Biochemist: How does the starting nanobody sit on its target, a DNA starvation/stationary phase protection protein?

Target: MSESDAAATTEVGGYRLQLTLVDLIDLTLQTQHVRWNLVDEESLRTQLDDFDALVRAGSDSVAGRLRELGVPPDGRIGTAYQDLLFEPLPPGPLDASRALTAFSHRLTQFGRRMSESMQILEESDPESRGVLLALHGEITQWTDRLAVGS

Starting nanobody: QVQLVESVGGLVQPGDSLRLSCAASGPISRIPLMAWFRQVPGKEREFVSHIFYNGKAYYADSVEGRFTISRDSAKRTVYLQMNTLAPEDTAAYYCAAQLRVEGNLYRPEYYDSWGQGTLVTVSS

Structure prediction before any mutation:
């Protein structure tokens, strides 16, 4: 692997991790929106609080890896807006069925983008791939606990 | 699909400067990686420079210090400022883009979209 290949490897990992960070920022905001507008479902609100904590920890892990690469994490909303993956949620009020359907769709999209990034990073940046793999596993576990409500 | 259109090149004297631009259009808000390659007839396209989403720029050894890649704030137009041009810089210059930011980005086969190319001739 040449020195120029190493430089390209850093920017590949940096871009893929930054896209995941954008997605996590958006998920944090969408989680808050659902939580504020959910009608008569305290159990789901509690599960969304757990998800918010998971997404925040994931954001820290992704940002930490970006820093290790020498790529400053960009958490500003204006930057995130330029690369958004998810469609806006409907305004409230939201019942649990609509909230779960919309959330499930977004988590599928998120999983697909993480899988694409992991595929790209497999040879070039296996450490960054490892961060995404761990996050993907945690999201899947959380989603599986919600499958009964769909 | 991203479409790329380079500015008109030119015929210049050794030591002259020339600025190329490349405008991207299509259904994407910004391009995370834009590049310049060049090709002398009978040879393979060779890397000149590229610029990433975060503004970091990299150059082939043969042009470093003489050429500068830059982009506009909307990240849809890339520029190549070519200073201290020499006859060895005579080539067709191609703008390229890669939307996934993957693979060996110094190699032309890893780029998804290409301009038509523009000829730069540095006379002897």
């Amino acid at each position: 692997m040449s020195e120029s290949d190493a430089a390209a490897t850093t920017e590949v990992g940096g871009y893929r991790l930054q896209l995941t960070l954008v997605d996590l920022i958006d998920l944090t905001l969408q989680t808050q929106h659902v939580r504020w507008n959910l009608v008569d479902e305290e159990s789901l609100r509690t599960q969304l609080d757990d998800f918010d904590a998971l997404v925040r920890a994931g954001s820290d892990s992704v940002a930490g890896r970006l820093r290790e690469l020498g790529v400053p994490p960009d958490g500003r909303i204006g930057t995130a807006y330029q690369d958004l993956l998810f469609e806006p949620l409907p305004p409230g009020p939201l019942d649990a069925s609509r909230a779960l359907t919309a959330f499930s769709h977004r988590l599928t999209q998120f999983g697909r983008r993480m899988s694409e990034s992991m595929q790209i990073l497999e040879e070039s940046d296996p450490e960054s791939r490892g961060v995404l793999l761990a996050l993907h596993g945690e999201i899947t576990q959380w989603t599986d606990r919600l499958a009964v409500g769909s | 699909q991203v479409q790329l259109v380079e500015s008109v090149g030119g015929l210049v004297q050794p030591g002259d400067s020339l600025r190329l631009s490349c405008a991207a259009s299509g259904p994407i808000s910004r391009i995370p990686l834009m590049a310049w390659f060049r090709q002398v007839p009978g040879k393979e396209r060779e890397f000149v420079s590229h610029i990433f989403y975060n503004g970091k720029a990299y150059y082939a050894d043969s042009v470093e210090g003489r050429f500068t890649i830059s982009r506009d704030s909307a990240k849809r137009t890339v520029y190549l400022q070519m200073n201290t041009l020499a006859p060895e810089d005579t080539a067709a210059y191609y703008c390229a883009a890669q939307l996934r930011v993957e693979g060996n980005l110094y190699r032309p086969e890893y780029y998804d979209s290409w301009g038509q190319g523009t000829l730069v001739t540095v006379s002897s």

Structural biologist: The structures and the changes in binding are all computed, not measured. Numbering runs sequentially along each chain, without an antibody scheme. CDR1 reaches target Y15, Q82 and D83, while CDR2 gathers around target E11 and Y15. CDR3 lies along the target's helical residues from S4 to R16 and extends to E116 and I120.

Biochemist: What does F52->N do in CDR2?

Structural biologist: F52 rests against target E11. This candidate underperforms badly in silico, with no reliable pose. Asparagine probably cannot replace the ring's broad packing surface.

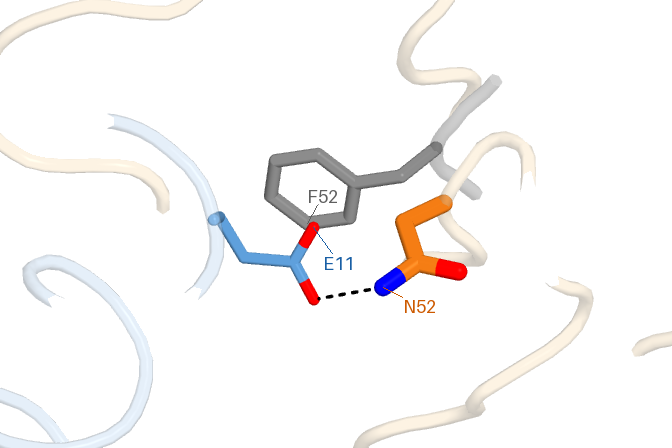
F52->N beside target E11, with the old side chain gray, the new one orange and target residues blue. The close-ups each come from a single predicted structure, whose polar contacts are dashed; some don't hold up in repeat predictions, and the text doesn't count them.

Biochemist: And R30->I, in CDR1?

Structural biologist: R30 forms a salt bridge with target D83. The predicted effect is strongly negative, and the binder cannot be placed with confidence. Losing the charge pair may contribute.

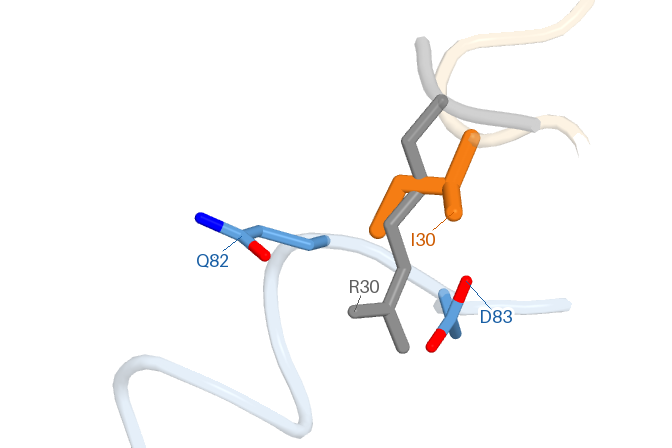
R30->I with target Q82 and D83.

Biochemist: What about Y53->N?

Structural biologist: Y53 lies against target Y15 and hydrogen-bonds to the backbone of G14 and Y15. This candidate outperforms the start in silico and becomes the running best. The pose shifts: binder N53 and R30 bond to the backbone of target Q82, binder H50 bonds to E11, and binder F52 meets Y15. CDR1 gives up its earlier contacts, including the salt bridge. The smaller side chain may let CDR2 settle more favorably.

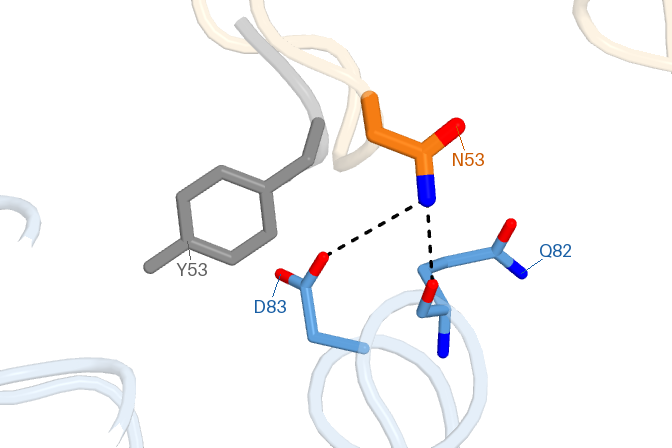
Y53->N with target Q82 and D83, the old binder laid onto the new pose.

Biochemist: How does N54->L fare on that background?

Structural biologist: In this pose, N54 only grazes target T79, Q82 and D83. The modelled interaction gets stronger, so the edit stays. Leucine nestles against target Y15, Q18, L19, V22 and T79, and covering that largely nonpolar patch is the likely benefit. Binder R30 and N53 also trade their Q82 bonds for a salt bridge to target D83 and a hydrogen bond to Y15, respectively.

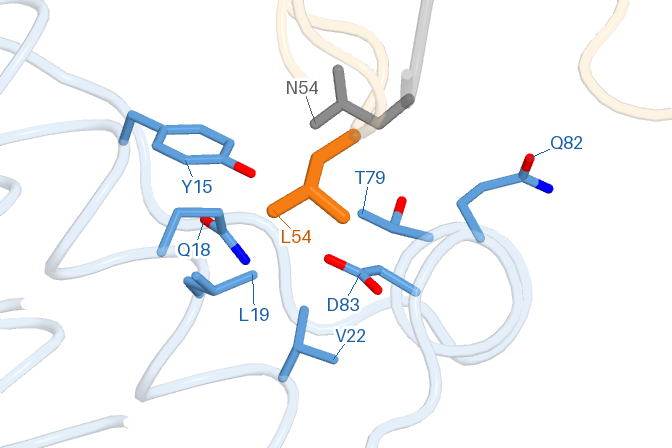
N54->L among target Y15, Q18, L19, V22 and T79.

Biochemist: What happens with F52->M?

Structural biologist: F52 now leans on target Y15. The candidate is far inferior to the running best by the score. Methionine touches both E11 and Y15, but binder N53 loses its hold on Y15. Together with the asparagine result, this suggests that position 52 needs a rigid aromatic ring.

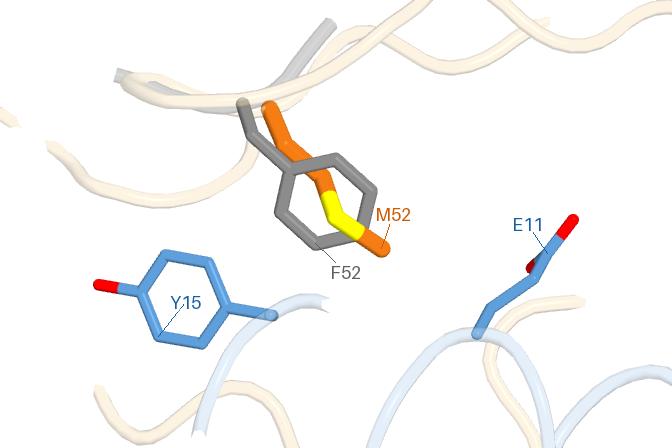
F52->M with target E11 and Y15.

Biochemist: And R100->W, in CDR3?

Structural biologist: R100 pairs with target E116, touches I120 and bonds to R16 through its own backbone. The predicted effect is negative. Tryptophan keeps the backbone bond and lies against E116, which apparently does not repay the lost salt bridge and I120 contact.

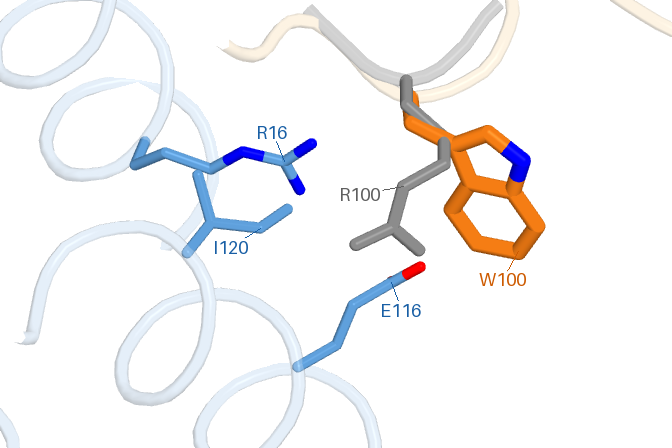
R100->W with target R16, E116 and I120.

Biochemist: What does L54->D do?

Structural biologist: L54 covers the target patch around Y15, L19 and V22. The modelled interaction gets weaker. Aspartate abandons that packing and sits near target D83, while binder N53 leaves Y15. Lost hydrophobic contact and repulsion between the acids probably both matter.

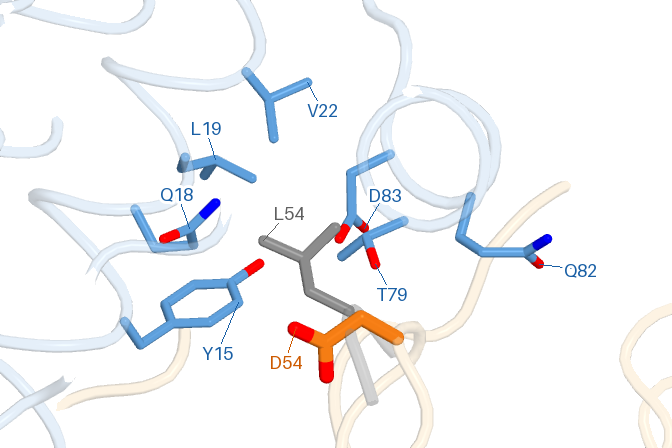
L54->D with target Y15, L19, V22 and D83.

Biochemist: How about G103->W?

Structural biologist: G103 sits at the fringe of target A8 and V12. This candidate underperforms by a wide margin in silico. Tryptophan merely brushes V12, while binder R100 loses its bond to target R16 and binder Y106 leaves A7. The loop may need glycine's small size or flexibility.

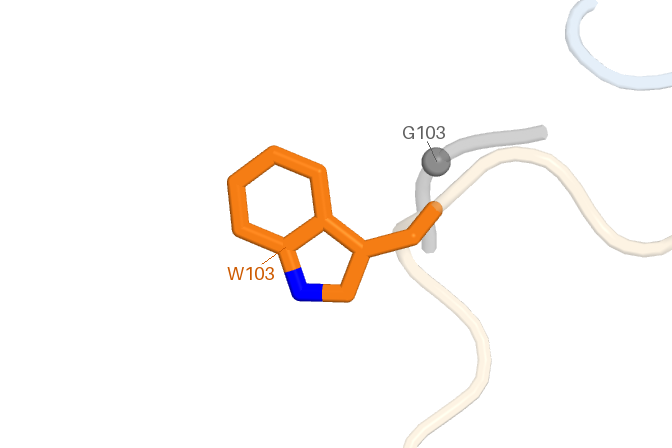
G103->W, with no target residue close enough to draw.

Biochemist: What comes of P32->E in CDR1?

Structural biologist: P32 hardly reaches target Y15 at this stage. The candidate is superior by the score and becomes the running best. Glutamate packs against Y15 and forms a salt bridge with target R16. Binder V101 meets V12 and takes over the backbone bond to R16 from binder R100, although binder R30 lets go of D83. The new charge pair plausibly outweighs that loss.

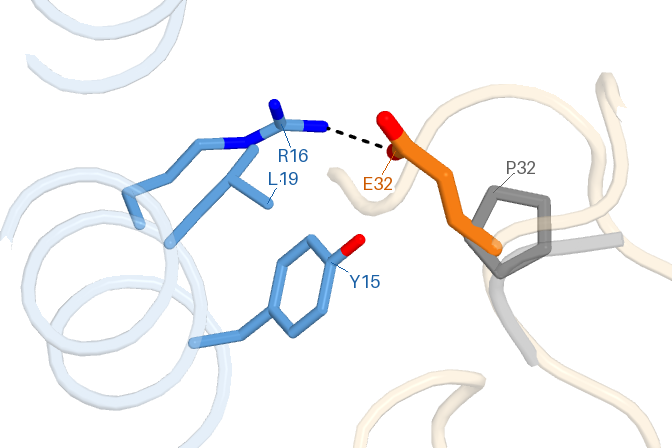
P32->E with target Y15, R16 and L19.

Biochemist: And E32->V?

Structural biologist: E32 engages target Y15 and R16. The predicted effect is sharply negative, and no dependable pose emerges. Valine cannot pair with arginine, and its branched shape may suit the loop poorly.

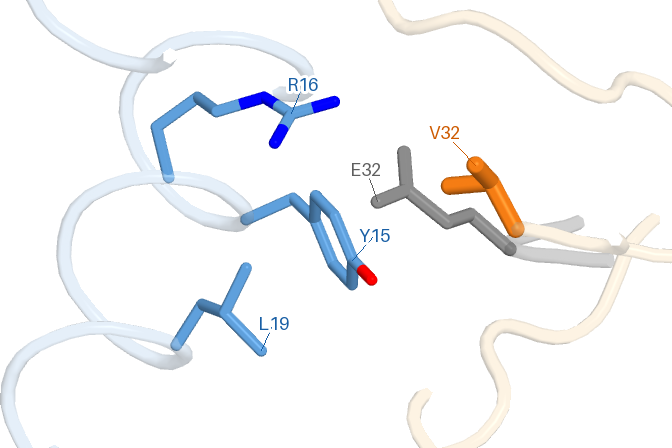
E32->V laid onto the earlier design's pose, with target Y15, R16 and L19.

Biochemist: What about E32->M?

Structural biologist: The same contacts with target Y15 and R16 are at stake. The modelled interaction gets much weaker, again without a trustworthy pose. Methionine offers similar length without charge, which suggests that the acid matters. That cannot be everything, since uncharged proline does support a pose.

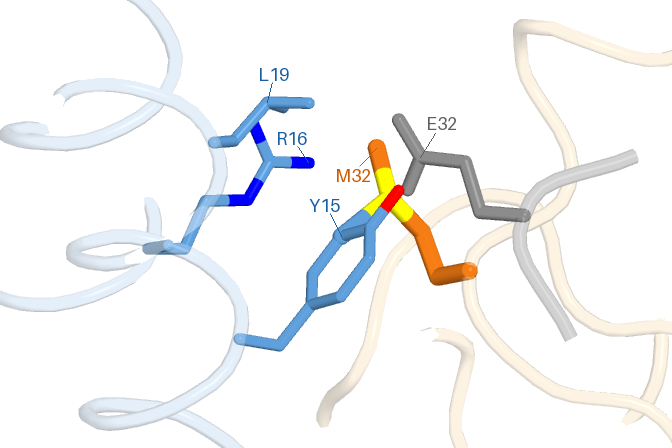
E32->M with target Y15, R16 and L19.

Biochemist: How does I31->V turn out?

Structural biologist: I31 has no consistent contact with the target. The candidate outperforms the running best in silico, and the edit is carried forward. Valine has no consistent contact either, but binder R30 regains its salt bridge to target D83, while approaching the like charge of target R113. Any benefit seems indirect, perhaps through the shape of CDR1.

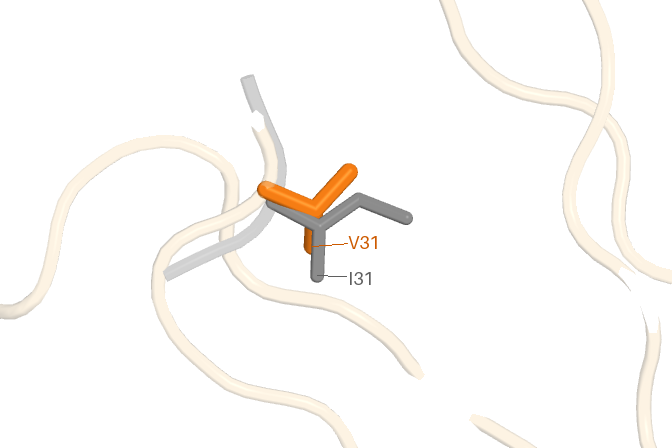
I31->V, with no target residue near enough to show.

Biochemist: What does L105->W do in CDR3?

Structural biologist: L105 sits against target V12. This candidate is greatly inferior by the score. Tryptophan contacts target A8 and E11 instead, and binder E32 ends up near the like charge of target E116. The ring may be too bulky for leucine's place.

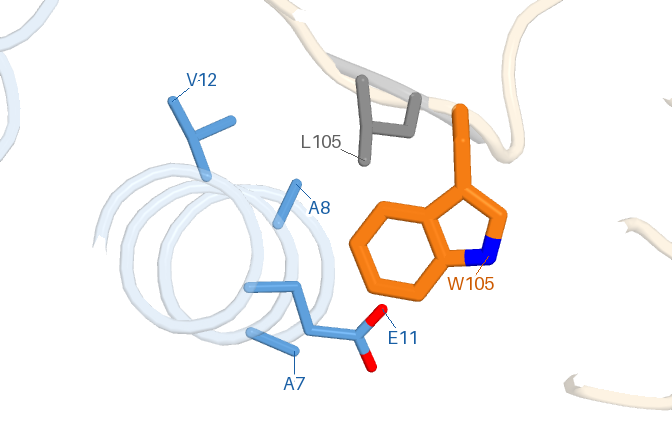
L105->W with target A7, A8, E11 and V12.

Biochemist: And V101->E?

Structural biologist: V101 fits against target V12 and Y15, with its backbone bonded to R16. The predicted effect is large and negative, leaving the pose uncertain. Burying a charge against that nonpolar surface is probably costly.

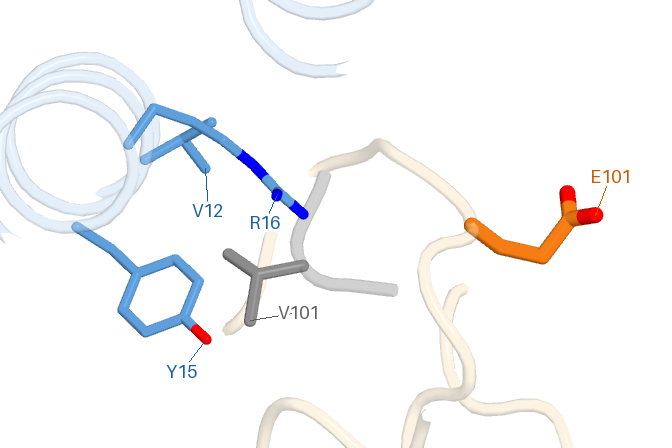
V101->E laid onto the earlier design's pose, with target V12, Y15 and R16.

Biochemist: How does L105->K fare?

Structural biologist: This again replaces the leucine touching target V12. The candidate underperforms heavily in silico. Lysine loses that contact and only skims target A8. Both replacements leave V12, so a moderately sized hydrophobic side chain seems the better fit.

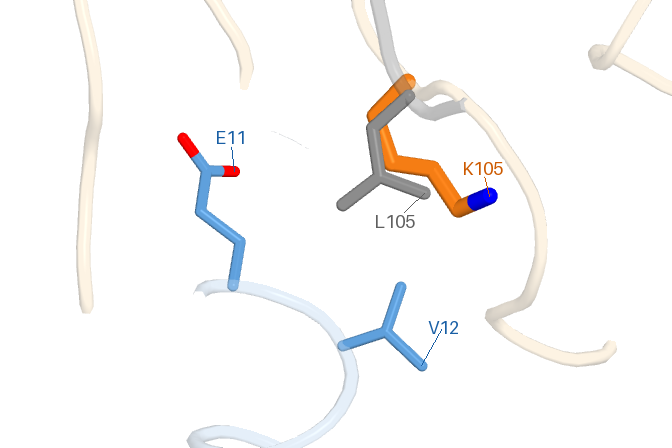
L105->K with target E11 and V12.

Biochemist: What about R30->Y?

Structural biologist: R30 pairs with target D83 and lies near R113. The modelled interaction gets weaker. Tyrosine makes only glancing contact with target L85, binder N53 loses its packing against D83, and framework R71 loses its hydrogen bond to target Q82. Arginine's salt bridge appears worth the nearby repulsion.

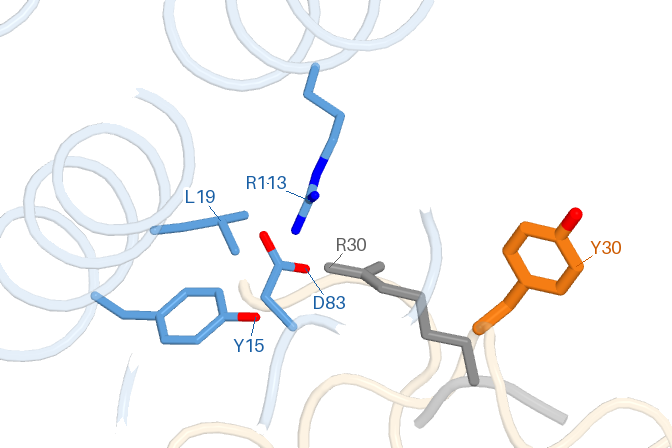
R30->Y with target Y15, L19, D83 and R113.

Biochemist: Which design is best overall?

Structural biologist: The one carrying Y53->N, N54->L, P32->E and I31->V. It is far superior to the start by the score, with a confidently predicted interface.

Final nanobody: QVQLVESVGGLVQPGDSLRLSCAASGPISRVELMAWFRQVPGKEREFVSHIFNLGKAYYADSVEGRFTISRDSAKRTVYLQMNTLAPEDTAAYYCAAQLRVEGNLYRPEYYDSWGQGTLVTVSS

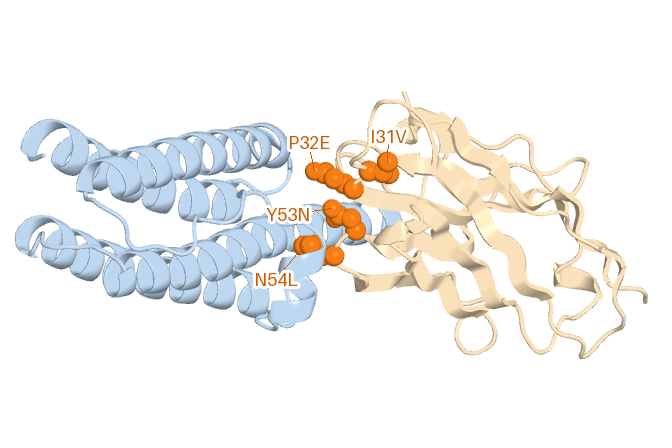
The whole final complex, target pale blue and binder pale orange, with side chains that differ from the start as orange spheres.

Biochemist: So what does this target want from a binder?

Structural biologist: The predictions favor hydrophobic cover over target V12, Y15, L19 and V22. On the binder, that means an aromatic ring at 52, leucine at 54, and aliphatic side chains at 101 and 105. Around that core, they favor complementary charges: an acid at 32 for target R16 and arginine at 30 for target D83. Binder N53 adds hydrogen bonds to Y15 and D83, while binder H50 and Y106, neither of them varied, bond to target E11.

They also prefer valine to isoleucine at 31, arginine to tryptophan at 100, and glycine to tryptophan at 103. The things to avoid are charge at the nonpolar contacts made by 54, 101 and 105, bulky rings at 100, 103 or 105, and removal of the ring at 52 or the charges at 30 and 32.